The target is a cytosolic fatty-acid binding domain protein from the lung fluke Paragonimus. The site spans its helices, nearby loops and several strands, and mixes hydrophobic side chains with polar and charged ones.

Target sequence: MSKFVGKWSLVKSENYEKLLERLGTARTARRLSAATNQDITIAMPEPDRMSIISECSLGRLERTFTLGEEFEYEDTDGVRVLALIKLEEPHKLVETQHRANTDLLIIRELRKDRMIMTVDYGEVRCVREYERQ

The binder is a nanobody, starting from: QVKLQQSGGGLVQPGGSLRLSCAASESFFRSNRMGWYRQAPGNQRELVATIRYNGITKYADSVKGRFTISRDNAKNTVYLQMNNLEPGDTAVYYCNLVEGVFELIRLDYWGQGTQVTVSS

In silico complex, binder last:
């Protein structure tokens, strides 16, 4: 069972609103999201399959995928995002998303009781830190 | 708050045409999918048509070939051209906008509704 499996609460966020702006998210939605807490549940329903579930006061978003295999999911406006998520180390989960003008890189790292999610997209680096529940 | 302002409904005879418009209060780029739903008295709201930012459309079977959805991204506006209208098209039509927030949630916004009445 991966050490990523469990429930995580957002405790720190840097440049998330700037990332959303770079991705084209509307101003009202950006401001609402910046004030919202977030819980993440990571599960492995099967040995090579992972789900990442985001929950907040506004609702829920879920993705389920096979580690190491490219998959498509529908982003906003029906744009198909081609993603690849690999467990490169027991403590390091790397995701590349193929997007219209450049790739988006997400690195999730485990450090003690924290999961640190770093998102690089263009000139923007967003860091969100989660604490194990 | 994102607002969707609708216009263009009304009363028409069977076989007539109407064009609905829906303008969003904010500029949206690749983060939205827009569409139209309708609700007749006593019924649940049903999908009529959707259009993605990249122009891909989807239609309910009951309107396919008669209705055309289009969007003007520079004006943040979606249109529904309704031709060969039938009494069964009588409903309140609602504009819908879906916005994704990266790794957090999807948000739905709704317009105020526009009455379309096809008189017999």
């Amino acid at each position: 069972m991966s050490k990523f499996v469990g429930k995580w609460s957002l405790v720190k966020s840097e440049n998330y609103e700037k990332l959303l702006e770079r991705l084209g998210t509307a101003r009202t939605a950006r401001r609402l999201s910046a004030a919202t807490n977030q819980d993440i549940t990571i599960a492995m329903p099967e040995p090579d399959r992972m789900s990442i579930i985001s929950e907040c006061s506004l609702g829920r978003l879920e993705r389920t995928f096979t580690l190491g295999e490219e998959f498509e999911y529908e982003d906003t406006d029906g744009v198909r995002v081609l993603a690849l998520i690999k467990l490169e180390e027991p403590h390091k989960l790397v995701e590349t998303q193929h997007r219209a003008n450049t790739d988006l890189l997400i690195i999730r790292e485990l450090r003690k009781d924290r999961m640190i999610m770093t998102v690089d997209y263009g000139e923007v680096r967003c860091v969100r830190e989660y604490e194990r529940q | 708050q994102v607002k969707l302002q609708q216009s263009g409904g009304g009363l028409v005879q069977p076989g007539g045409s109407l064009r609905l418009s829906c303008a969003a209060s904010e500029s949206f780029f690749r983060s939205n999918r827009m569409g139209w739903y309708r609700q007749a008295p006593g019924n649940q709201r049903e999908l009529v048509a959707t259009i993605r930012y990249n122009g891909i459309t989807k239609y309910a079977d009951s309107v396919k070939g008669r209705f055309t959805i289009s969007r003007d991204n520079a004006k943040n506006t979606v249109y529904l051209q309704m031709n060969n209208l039938e009494p069964g098209d009588t409903a309140v039509y609602y504009c819908n906008l879906v916005e994704g927030v990266f790794e957090l949630i999807r948000l739905d916004y709704w317009g105020q509704g526009t009455q379309v009445t096809v008189s017999s």

Nothing here has been assayed: all structures and effects on binding are model predictions. Both chains are numbered sequentially, without an antibody numbering scheme, and substitutions are always in the binder.

The first candidate, Arg33→Tyr/Ile51→Gln/Leu104→Ile/Arg106→His, is a poorer predicted binder than the start. In the starting CDR3, Leu104 rests against target Ser33, Gln38 and Cys56, and Arg106 hydrogen-bonds to the backbone of target Glu74. Arg33 in CDR1 meets target Asp77, while Ile51 has no stable partner. The candidate cannot be placed reliably, so the harmful substitution is unknown.

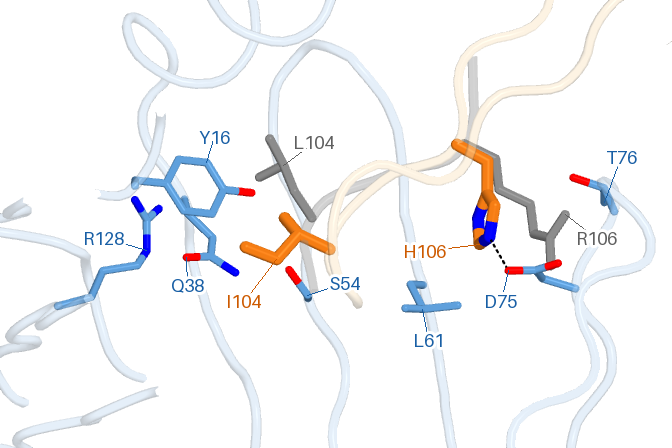
Leu104→Ile/Arg106→His near target Gln38, Ser54 and Thr76, with old side chains gray, new ones orange and target residues blue. Each close-up shows one of several predicted models, with close polar atoms joined by dashes; the text goes by what most predictions agree on, which may be fewer bonds.

Arg33→Tyr/Tyr53→Phe/Val101→Phe/Phe102→Ala is expected to reduce affinity sharply. Phe102 of CDR3 sits in a hydrophobic pocket of target Leu19, Leu23, Leu104, Ile106 and Val119, with the binder's Val101 against target Leu20. Emptying that pocket while enlarging the neighbour is a plausible cause, though there is no dependable structure to confirm it.

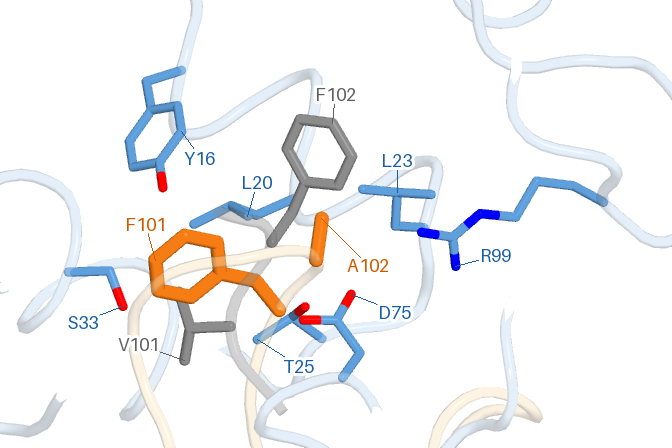
Val101→Phe/Phe102→Ala with target Tyr16, Leu20 and Leu23.

With Asn32→Tyr/Tyr53→Gln, predicted binding is essentially unchanged. Both original residues only graze the target. Tyr32 in CDR1 now reaches target Thr25, Gln53 in CDR2 stays peripheral, and the binder shifts. Its Arg52 gains a salt bridge to target Asp77 but loses target Gly78, suggesting an even trade.

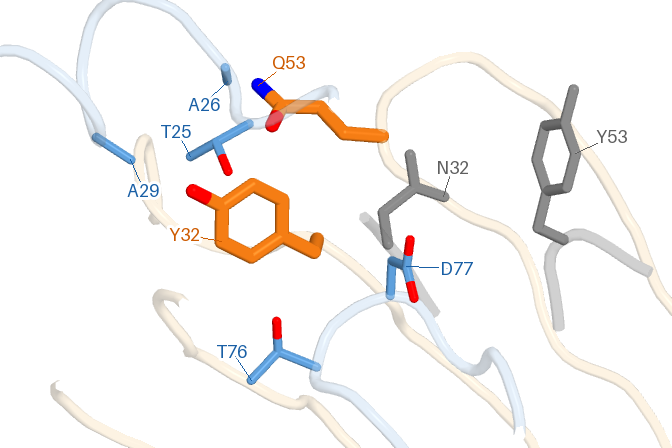
Asn32→Tyr/Tyr53→Gln with target Thr25, Ala26 and Asp77.

Leu104→Thr alone is predicted to diminish binding, and leaves the binding mode uncertain. Threonine is shorter than leucine and, like the isoleucine tried earlier, branches next to the backbone. That shape may fit poorly among target Ser33, Gln38 and Cys56.

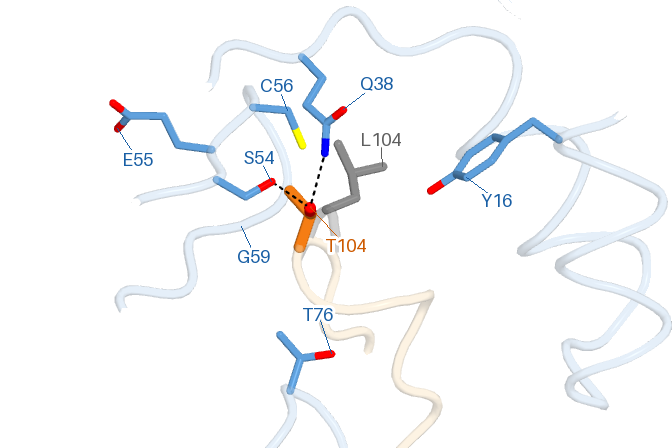
Leu104→Thr beside target Gln38, Ser54 and Cys56.

Val98→Ser leaves expected affinity about level. This CDR3 valine only brushes target Thr76 and serine finds no lasting partner, so little appears to be at stake.

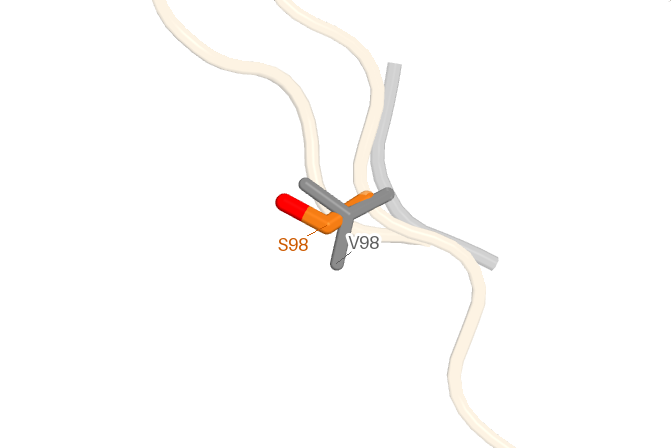
Val98→Ser, with no target residue close enough to draw.

Ile105→Tyr is predicted to boost binding and becomes the incumbent. Isoleucine at this CDR3 position covers target Leu58 and Gly59; the broader ring extends to target Cys56 and Arg60 too, which probably explains the gain. The binder also repositions, bringing its Arg30 against target Ala29 and Leu32 while its Arg52 loses contacts with target Asp77 and Gly78.

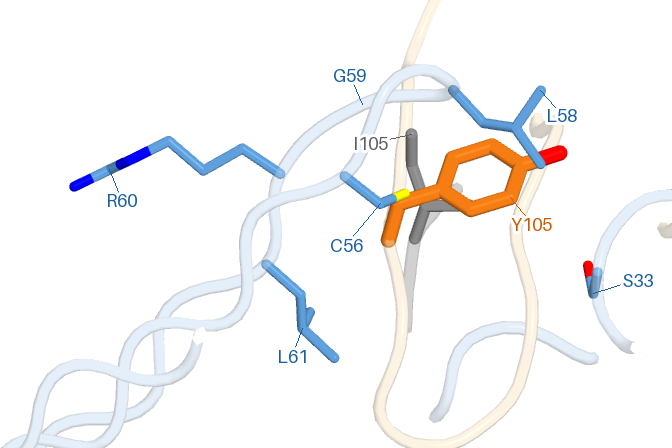
Ile105→Tyr with target Cys56, Leu58, Gly59 and Arg60.

Built on that, Phe29→Gly/Ser31→Asn/Asn32→Ser/Leu104→Asp is a better predicted binder, and all four are carried forward. Asp104 keeps its backbone hydrogen bond to target Ser54 and replaces leucine's packing with hydrogen bonds to target Tyr16 and Gln38, both suitable donors for a carboxylate. In CDR1, Asn31 bonds to target Asp75 and the backbone of Thr76 and Asp77, whereas Gly29 and Ser32 make only glancing contact. The binder shifts, restoring the bond from its Glu26 to target Thr28. The new polar network is a likely cause, but no substitution is isolated.

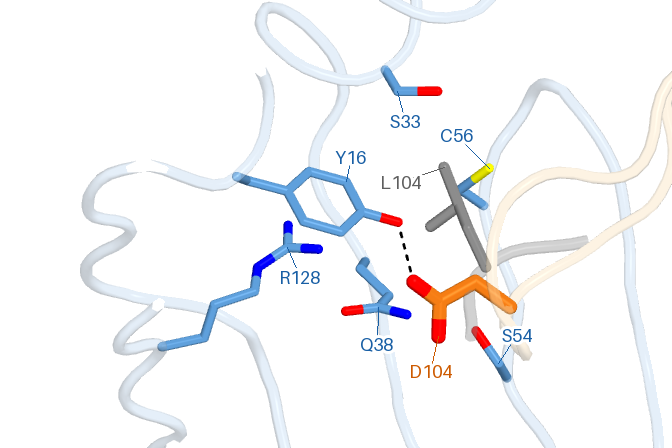
Leu104→Asp among target Tyr16, Gln38 and Ser54.

Ser27→Asp/Tyr105→Ser makes little difference to predicted binding and is not kept. Position 27 in CDR1 remains marginal. Ser105 covers less surface than tyrosine, but retains target Leu58 and a hydrogen bond to target Ser33, and its backbone bonds to target Thr76. Extra packing by the binder's Val101 and Phe102 may help offset the missing ring.

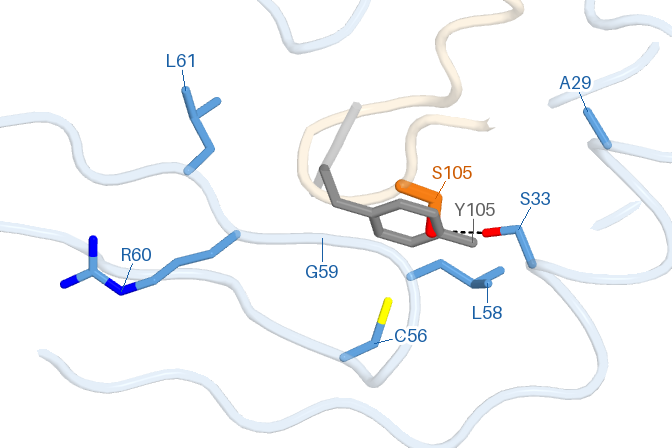
Tyr105→Ser with target Ser33, Cys56 and Leu58.

Gly29→Asp/Ser32→Gly/Val98→Asp/Glu103→Gly is a much poorer predicted binder. In the incumbent, Glu103 of CDR3 forms a salt bridge with target Arg99 and hydrogen bonds with target Tyr73 and Gln97, none of which glycine can reproduce. Asp98 also puts a charge where valine now leans on target Thr76. Either could hurt, but the model settles on no trustworthy arrangement.

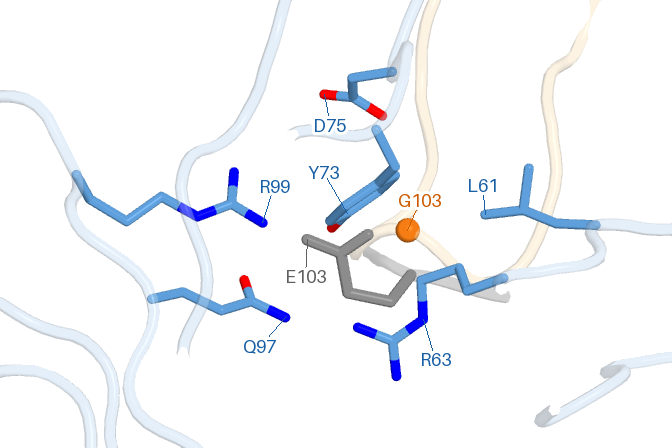
Glu103→Gly with target Tyr73, Gln97 and Arg99.

Arg52→Thr/Arg106→Lys is expected to enhance affinity and takes over as incumbent. In CDR2, Thr52 gives up arginine's salt bridge to target Glu74, stays against target Asp77 and bonds to its backbone. The binder's Arg33 picks up target Thr76, while position 106 hardly engages before or after. A compact residue may suit this target loop, although the two substitutions cannot be separated.

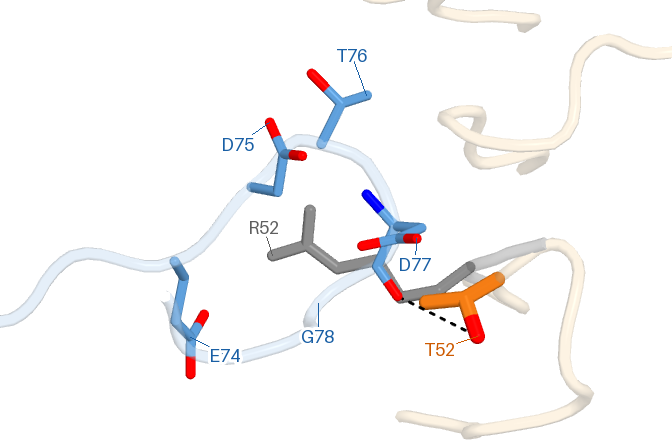
Arg52→Thr beside target Glu74, Thr76 and Asp77.

Glu26→Gln/Phe28→Leu/Val98→Thr/Glu103→Gly is predicted to diminish binding greatly. Gln26 keeps part of glutamate's hold on target Thr28, Leu28 stays at the fringe, and Thr98 loosens from target Thr76. Gly103 forfeits salt bridges to target Arg63 and Arg99 and hydrogen bonds to target Tyr73 and Gln97. That looks like the main cost, though the binder's Asn31 also loses bonds.

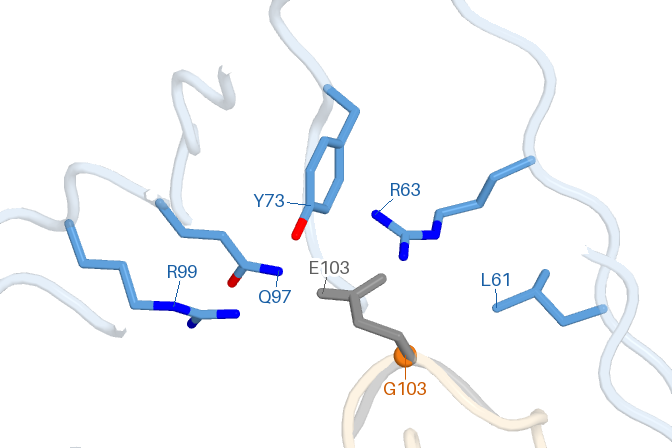
Glu103→Gly with target Arg63, Tyr73, Gln97 and Arg99.

Ser32→Phe/Tyr105→Ile gives a far poorer predicted binder. Phe32 makes no more contact than serine. Ile105 cannot keep the side-chain hydrogen bond to target Ser33 and only skims target Cys56 and Leu58, while the binder's Val2 and Glu26 lose contacts with target Thr28. This agrees with the earlier preference for tyrosine over isoleucine, but Phe32 may share the blame.

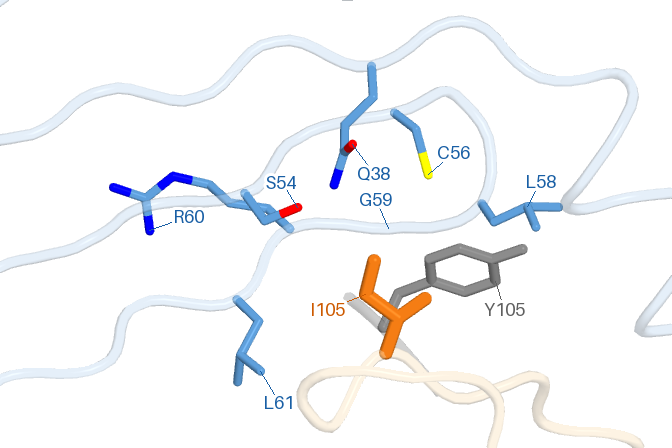
Tyr105→Ile with target Cys56, Leu58 and Gly59.

Gly29→Phe/Glu103→Gly/Asp104→Thr/Tyr105→Pro is expected to reduce affinity severely. It replaces three consecutive CDR3 side chains that bond to the target, and proline also constrains the backbone. No credible complex emerges, so disruption of this stretch remains an inference.

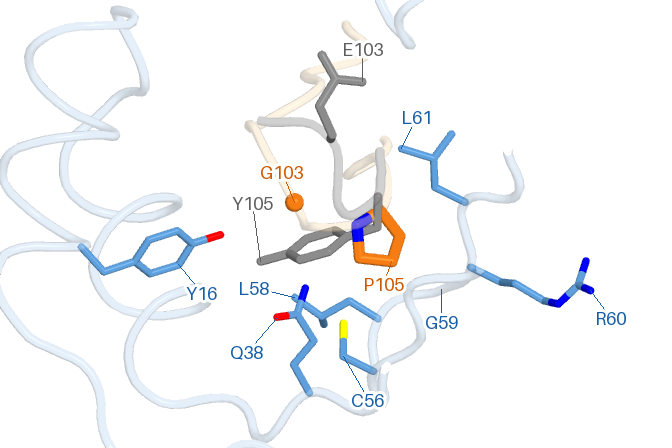
Glu103→Gly/Tyr105→Pro near target Cys56, Leu58 and Leu61.

Asn31→Thr/Ser32→Asn/Asp104→Leu/Leu107→Phe is predicted to diminish binding markedly. The binder moves, and its residues 31 and 32 leave the target's Thr76 loop. Leu104 recovers its original packing but lacks aspartate's side-chain bonds to target Tyr16, Gln38 and Ser54. Phe107 in CDR3 meets target Gly59 instead of Ala29. The result supports the value of Asn31 and Asp104 without distinguishing them.

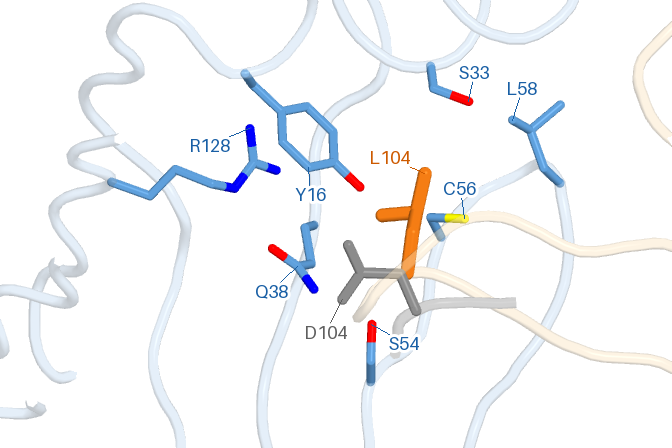
Asp104→Leu among target Tyr16, Gln38, Ser54 and Cys56.

Phe28→Leu/Phe102→Ile is a poorer predicted binder. Position 28 scarcely meets the target either way. Ile102 touches target Leu20, Leu23 and Leu104 but no longer reaches target Leu19, Ile106 or Val119, suggesting that this pocket needs bulk as well as hydrophobicity.

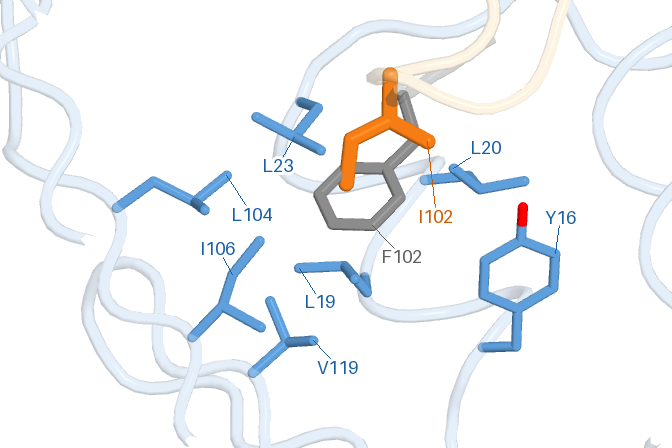
Phe102→Ile with target Leu19, Leu23, Ile106 and Val119.

Thr52→Lys/Tyr105→Asn is expected to reduce affinity substantially. Lys52 bonds to the backbone of target Gly78 instead of Asp77, and the binder's Asn31 slides from target Asp75 and Thr76 toward Asp77 and Val79. Asn105 keeps target Ser33, Cys56 and Leu58. Since serine is tolerated at 105, the rearrangement around lysine is the likelier cause, though the contacts do not fully explain so large a drop.

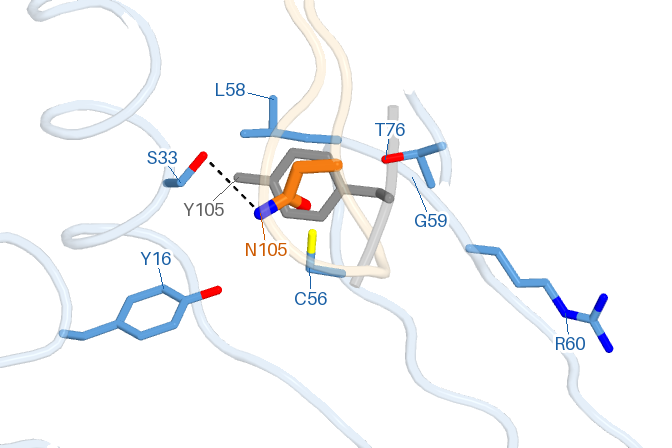
Tyr105→Asn with target Ser33, Cys56 and Leu58.

Gly100→Asp/Leu107→Asn yields a much poorer predicted binder, with no reliable placement. Gly100 makes little contact but may allow a CDR3 conformation that aspartate disfavors, and asparagine replaces a hydrophobic side chain lying on target Ala29. Neither is tested alone.

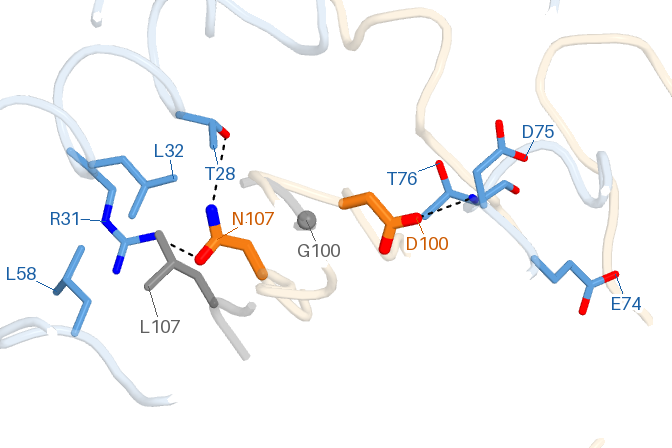
Gly100→Asp/Leu107→Asn near target Leu32, Asp75 and Thr76.

The best design overall carries Phe29→Gly/Ser31→Asn/Asn32→Ser/Arg52→Thr/Leu104→Asp/Ile105→Tyr/Arg106→Lys. It is a far better predicted binder than the start, and its interface is modelled with confidence.

Final sequence: QVKLQQSGGGLVQPGGSLRLSCAASESFGRNSRMGWYRQAPGNQRELVATITYNGITKYADSVKGRFTISRDNAKNTVYLQMNNLEPGDTAVYYCNLVEGVFEDYKLDYWGQGTQVTVSS

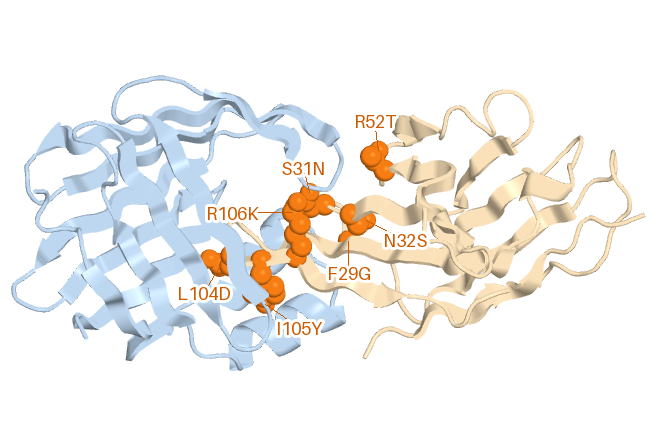
The final complex, with the target pale blue, the binder pale orange and side chains that differ from the start as orange spheres.

The predictions favor an interface centred on binder positions 102 to 105. They point to a large aromatic at 102 for the hydrophobic pocket, glutamate at 103 for target Arg63 and Arg99, and aspartate at 104 for target Tyr16, Gln38 and Ser54. At 105 they favor tyrosine, which packs along target Cys56, Leu58 and Gly59 and bonds to target Ser33, although serine appears tolerable. Only the gain from tyrosine is isolated; the other preferences rest on grouped substitutions.

Around this core, the favored design holds the target's Asp75 to Asp77 segment with compact polar residues, Asn31 and Thr52, and meets target Thr28 and Ala29 with its Glu26 and Leu107. The predictions argue against shrinking binder Phe102, removing the Glu103 side chain, β-branched residues at 104 and isoleucine at 105. More tentatively, they disfavor lysine at 52 and replacing Gly100 and Leu107 together with polar residues.